The target is a transcriptional regulator from Listeria monocytogenes, or possibly one domain of it: NIRIDFSIHTLPIKVTILSTISNETAVFDFMRYFSSYYNLEILNQVDPVVDLYISDFSVSPEVLTSLRINQPIIYVNTRWLESDYVKINDNLAKIARKKFIANKKD

The starting binder is a nanobody of 113 residues: QVQLQESGGGLVQAGGSLRLSCAASGNSESLALLGWYRQAPGKEREFVAAIIIGGVTAYADSVKGRFTISRDNAKNTVYLQMNSLKPEDTAVYYCASILYDYWGQGTQVTVSS

Here is the predicted structure of the unmutated complex.
Amino acid sequence: NIRIDFSIHTLPIKVTILSTISNETAVFDFMRYFSSYYNLEILNQVDPVVDLYISDFSVSPEVLTSLRINQPIIYVNTRWLESDYVKINDNLAKIARKKFIANKKD
Amino acid sequence: QVQLQESGGGLVQAGGSLRLSCAASGNSESLALLGWYRQAPGKEREFVAAIIIGGVTAYADSVKGRFTISRDNAKNTVYLQMNSLKPEDTAVYYCASILYDYWGQGTQVTVSS
């Protein structure tokens, strides 16, 4: 249970959302749905510290390399469906578990 | 079909500023990720900056803090504000529709010492 480990609450998951519509709207919906379950920080740029990218448009491996995106990226519909929320949650949970485990070994 | 037209290049002294513009046309998907690359003589084309239609930006380490990319979605125009210019910034600058590998003709930027 992540609520017991003091280090978990200090390790935000850093997310960048790549939206073809309004980044403001996509960020709002994301935070509204997930912020009660995860410690989240939204970044407004591509950066090596990002833990997860969520994109509503396809990005080829060549473009990912050009942008120096080596972190996980998941693809969602422009209007997020229930399956998109499940996919996002699965990835956030994996990252949260990794941060919890890494923090305990410190 | 994507059309990209750069403007604003020129000769400037080191420490100076220049603003590049790229007028773009195409569907929203083809214009979702626009950016700038540059190529100096004898070197490979290198990434400079990119911006998505939603406003998220990316910069090469060599220009971060000095260059600012922006876009006007109403005009489908992308700008590159280049401050604190150095001779090393001398290159042909290309506007690109990065997802679809479309390129403009390029605009020359020359920074004299």

The target's site comprises strand residues T16 to L18, loop residues S19 to S22, N44 to D47, F57, S58 and R68, and helical residues N23, V63, S66 and L67. Numbering runs sequentially along each chain and follows no antibody scheme. All structures and binding effects here come from computation, not experiment. Each design makes one edit to the incumbent, the best binder so far, initially the starting sequence.

The first design makes the edit L99I in CDR3. The starting binder cannot be placed reliably on the target, so L99 has no assignable partners. The prediction is probably a neutral change, and the incumbent stays. The placement remains uncertain, and moving the branch point of this hydrophobic side chain seems to matter little.

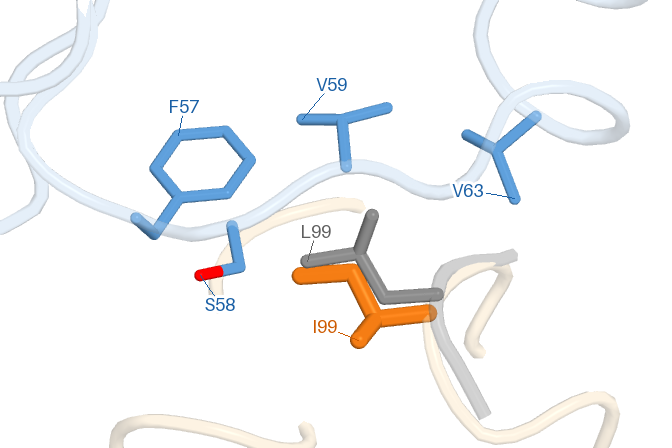
L99I near the target's F57, S58, V59 and V63, with the old side chain gray, the new one orange and target residues blue. Dashes in these pictures mark polar contacts in a single prediction; some don't hold up in repeat predictions, and the text doesn't count them.

I52R alters CDR2, where the contacts of I52 are likewise unknown. Were the binder to take on this edit, the predicted result would be a loss of binding. No dependable pose emerges, so it is only a guess that a long, charged side chain suits the position poorly.

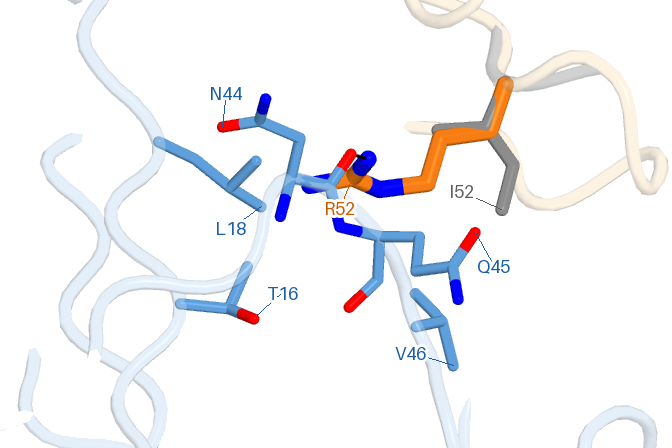
I52R near the target's T16, L18, N44, Q45 and V46, with the old binder laid onto the new pose.

Next comes T57V, at another CDR2 residue with no established partners. Binding holds steady, per the model, and the incumbent remains. The binder's V57 does form a backbone-to-backbone hydrogen bond with the target's V46, a kind of contact that needs no side-chain hydroxyl.

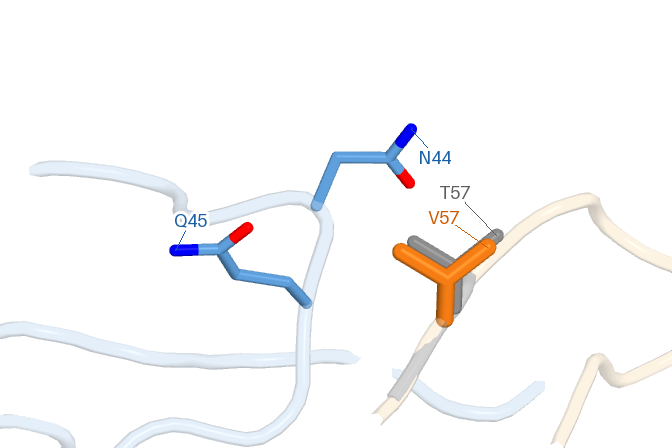
T57V beside the target's N44 and Q45.

T57S keeps the hydroxyl of the same threonine and removes its methyl group. This too is probably neutral for predicted binding, and is not retained. The serine's main chain hydrogen-bonds to that of the target's N44 and V46. Together, the two edits suggest that this position works through its backbone.

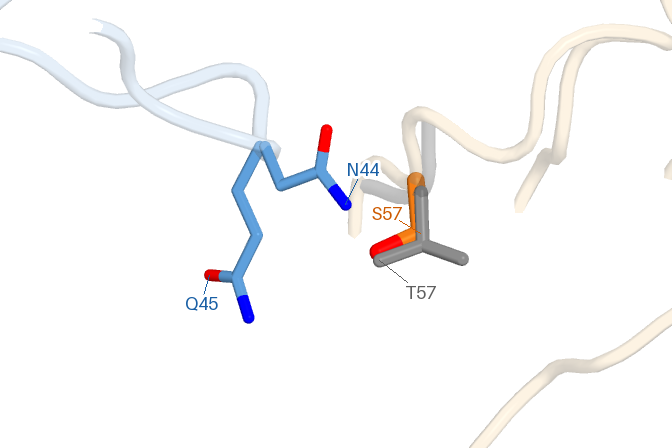
T57S beside the target's N44 and Q45.

V56N puts a polar amide in place of a CDR2 valine whose contacts are still undefined. With this edit, the binder would be expected to bind less well. Its position on the target stays unresolved, so the loss of hydrophobic surface is only a possible explanation.

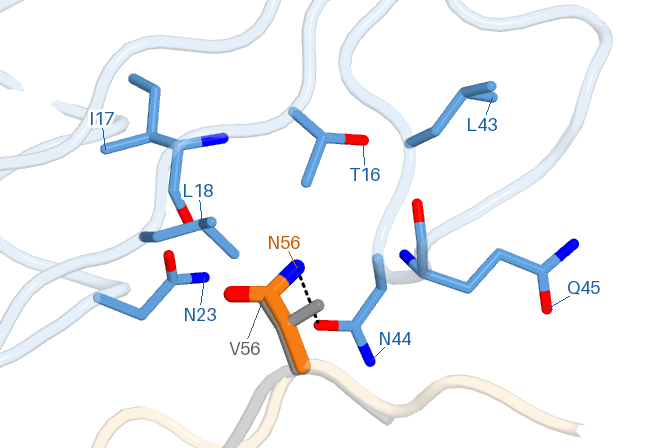
V56N among the target's T16, I17, L18, N23, N44 and Q45.

I52N tries the same amide in place of the binder's I52, again with no known contacts to compare. Modelled binding drops. There is no trustworthy pose to inspect, but arginine and asparagine have now both fared worse than isoleucine, hinting at a preference for a nonpolar residue.

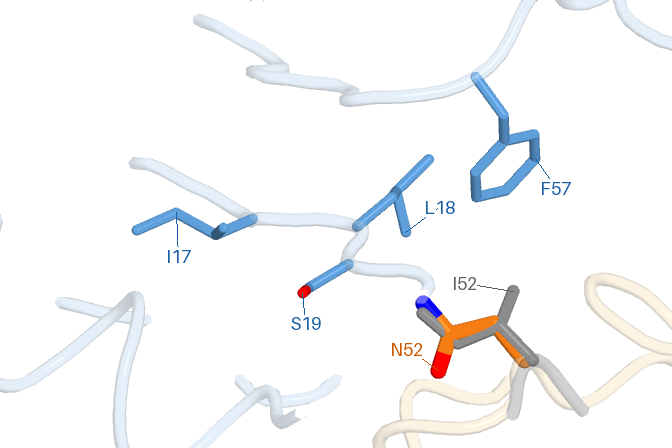
I52N near the target's I17, L18, S19 and F57.

I53M exchanges the neighboring CDR2 isoleucine, also without assigned partners, for methionine. This is probably a better binder by prediction, and it becomes the incumbent. M53 rests against the target's T20. Its longer, unbranched side chain may adapt to that loop more easily than isoleucine can.

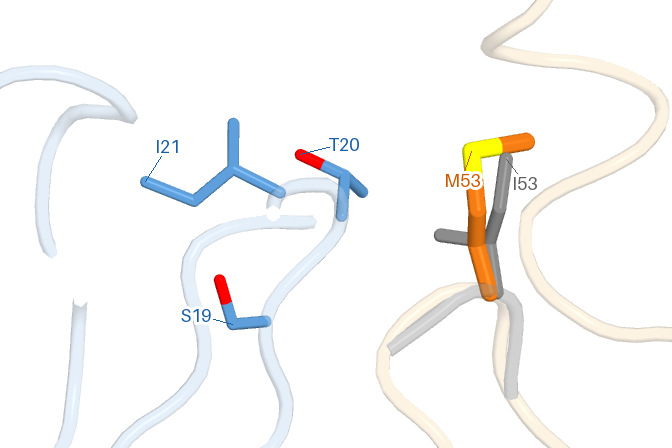
I53M beside the target's S19, T20 and I21.

L99V shortens a leucine that, in the new incumbent, lies against the target's F57. The predicted result is a loss of binding. The pose becomes uncertain again. Since isoleucine was tolerated earlier, the likely problem is size: valine may be too short to reach the aromatic ring.

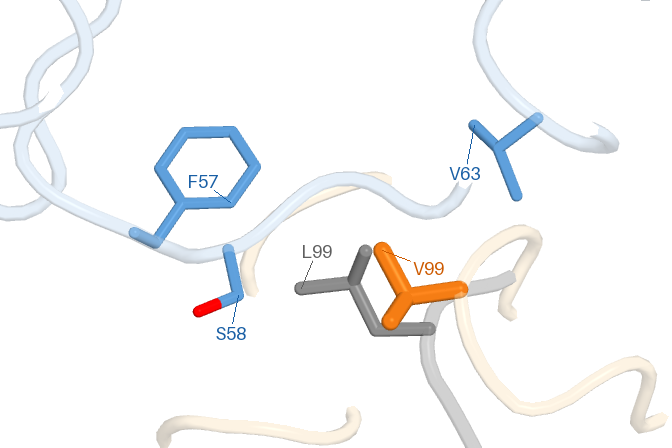
L99V near the target's F57, S58 and V63.

V56L enlarges a valine that nestles among the target's T16, L18, N44 and Q45. Binding drops sharply, per the model, and the binder can no longer be placed with confidence. Leucine may overfill this space. Taken with V56N, the result suggests a need for valine's compact, nonpolar shape.

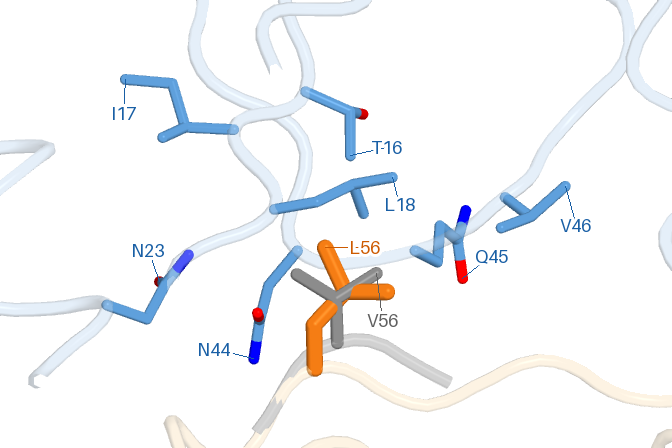
V56L among the target's T16, L18, N23, N44, Q45 and V46.

I52V trims a methyl group from the isoleucine that contacts the target's L18, S19 and F57. The prediction is a far better binder, and this design becomes the incumbent, carrying I53M with it. V52 touches the same residues, so the contacts alone do not explain the gain. Perhaps the smaller side chain lets CDR2 settle more comfortably against the target.

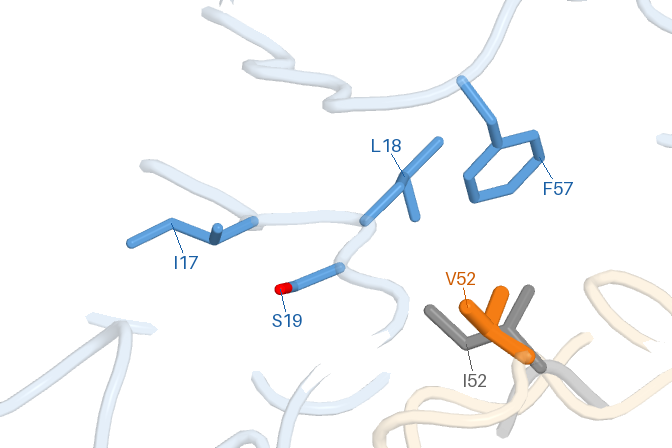
I52V near the target's I17, L18, S19 and F57.

M53V shortens the methionine resting on the target's T20. Were the binder to adopt it, predicted binding would weaken. Valine still touches T20, but like the original isoleucine it branches at the beta carbon, and it probably covers the threonine less well than flexible methionine does.

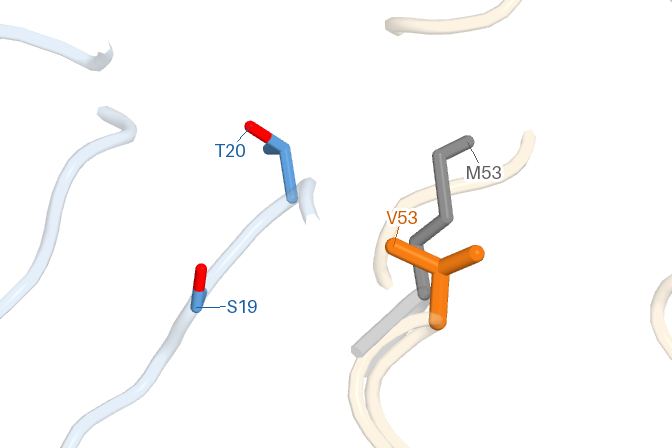
M53V beside the target's S19 and T20.

M53S replaces that same contact with T20 by a small, polar side chain. Modelled binding falls steeply. Serine hydrogen-bonds to the backbone of T20 but no longer packs against the residue. Backbone hydrogen bonds also disappear between the binder's G54 and the target's N23, and between the binder's T57 and the target's N44. Methionine's packing may therefore help hold the rest of CDR2 in place.

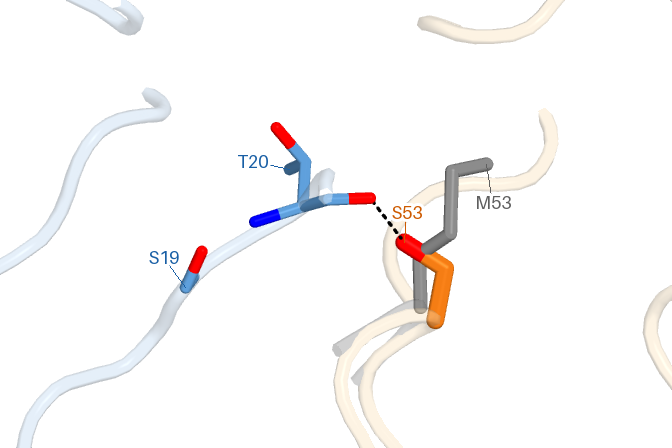
M53S beside the target's S19 and T20.

V52M lengthens the valine that meets the target's L18, S19 and F57. This is probably a far worse binder, according to the model. Methionine keeps L18 and F57 but loses S19, and the binder's G54 loses its backbone bond to the target's N23. A new hydrogen bond from the binder's Y37 to the target's S66 does not compensate. The extra length plausibly displaces the loop.

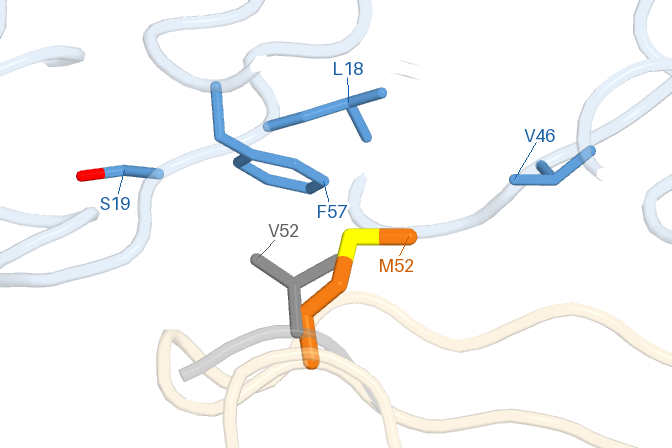
V52M near the target's L18, S19, V46 and F57.

G54H adds a ring to a CDR2 glycine whose backbone hydrogen-bonds to the main chain of the target's S19 and N23. The expected result is a large loss of binding. Histidine contacts the target's I21, S22 and N23 and hydrogen-bonds to the I21 backbone, while the binder's Y37 again reaches the target's S66. Glycine's backbone bonds are gone, however, which suggests that the new contacts come at the expense of a close main-chain fit.

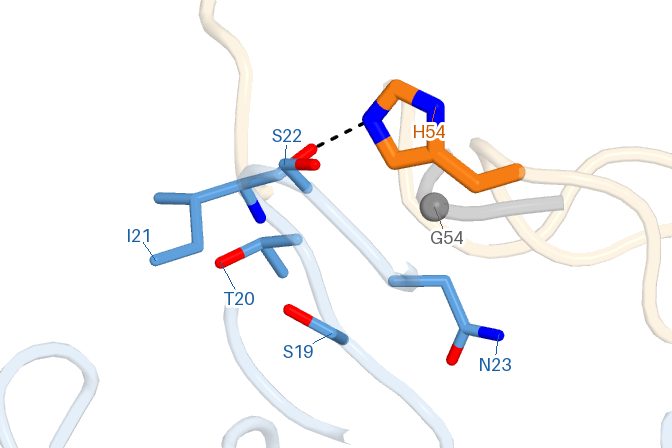
G54H beside the target's S19, T20, I21, S22 and N23.

V52L offers leucine in place of the valine touching the target's L18, S19 and F57. Binding drops, per the model. Like methionine, leucine keeps L18 and F57 and loses S19, and here the binder's M53 also comes away from the target's T20. Every larger residue tried at this position trails valine, as would be expected of a tight space.

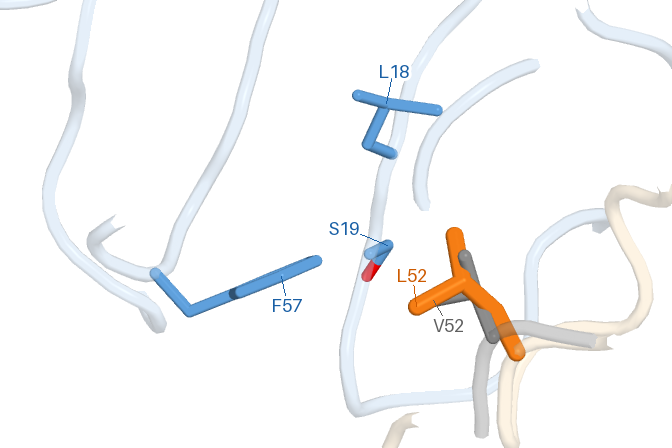
V52L near the target's L18, S19 and F57.

M53N substitutes an amide for the methionine that covers the target's T20. The prediction is a much worse binder. Asparagine touches T20 and hydrogen-bonds to its backbone, yet the binder's G54 loses its bond to the target's N23. As with serine, a local hydrogen bond seems a poor trade for methionine's nonpolar reach.

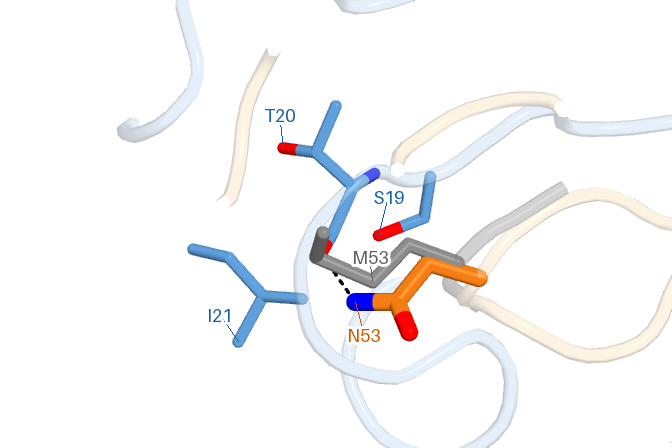
M53N beside the target's S19, T20 and I21.

G54S gives a small side chain to the glycine that bonds with the backbone of the target's S19 and N23. With this edit, computed binding would be far weaker. Serine touches both residues and keeps the backbone bond to S19, but not the one to N23. Since small and large replacements both cost dearly, the loop probably needs either glycine's lack of bulk or the backbone angles it permits.

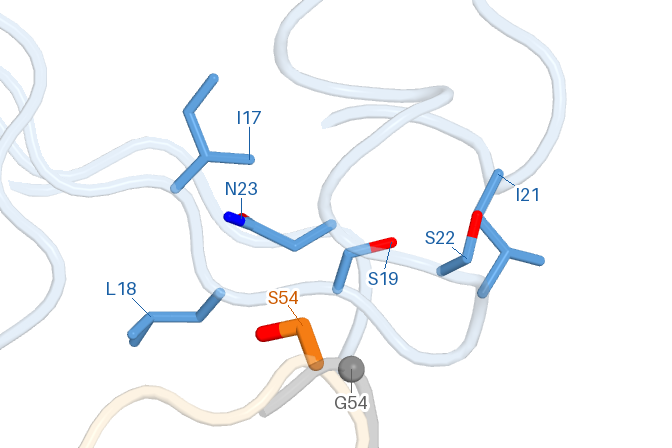
G54S near the target's L18, S19, I21, S22 and N23.

A32I enlarges a CDR1 alanine that only grazes the target's T20 and F57. Binding rises markedly, per the model, and the design becomes the incumbent. I32 makes firm contact with both residues. It probably fills a gap left by alanine, burying more nonpolar surface beside the binder's M53 and V52.

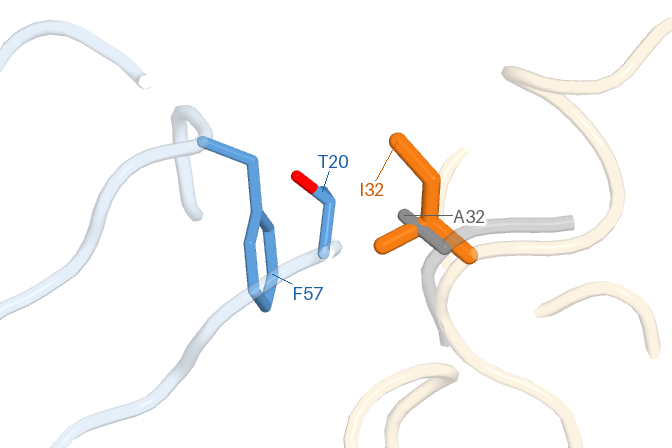
A32I beside the target's T20 and F57.

The best design overall combines I53M, I52V and A32I: QVQLQESGGGLVQAGGSLRLSCAASGNSESLILLGWYRQAPGKEREFVAAIVMGGVTAYADSVKGRFTISRDNAKNTVYLQMNSLKPEDTAVYYCASILYDYWGQGTQVTVSS

It is predicted to bind far better than the starting nanobody, and its modelled interface is confident.

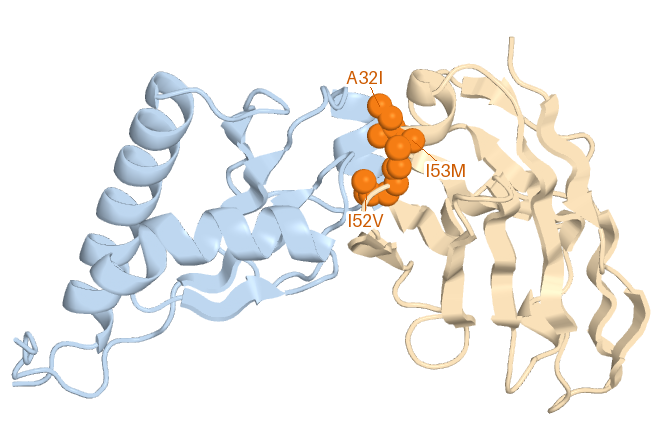
The final complex, with the target pale blue, the binder pale orange and the side chains that differ from the start as orange spheres.

Against this target, the predictions favor closely fitted nonpolar side chains around F57 and T20. The binder's I32, V52 and L99 meet the target's F57, while I32 and M53 cover T20. Each position has its own preferred size: isoleucine rather than alanine at 32, compact valine at 52, and long, flexible methionine at 53. Position 99 does better with leucine than valine, and isoleucine appeared equivalent while the pose was still uncertain.

The predictions also favor keeping CDR2 close enough for main-chain hydrogen bonding. The binder's G54 bonds to the target's S19 and N23, and is best left as glycine. The binder's T57 bonds to the target's N44 and V46, and in the starting sequence it tolerated valine or serine. Between them, position 56 favors valine, fitted among the target's T16, L18, N23, N44 and Q45.

Other contacts complete the modelled interface, though no edit tests them. The binder's F47 lies against the target's S66 and L67, its A58 against V46, and its I98 against V63. Its framework residues D61 and K64 form salt bridges with the target's R68 and D47, respectively.

What the predictions disfavor is extra bulk at binder positions 52, 54 and 56, shorter side chains at 53 and 99, and polar replacements at 52, 53 and 56, even where these bring a new hydrogen bond.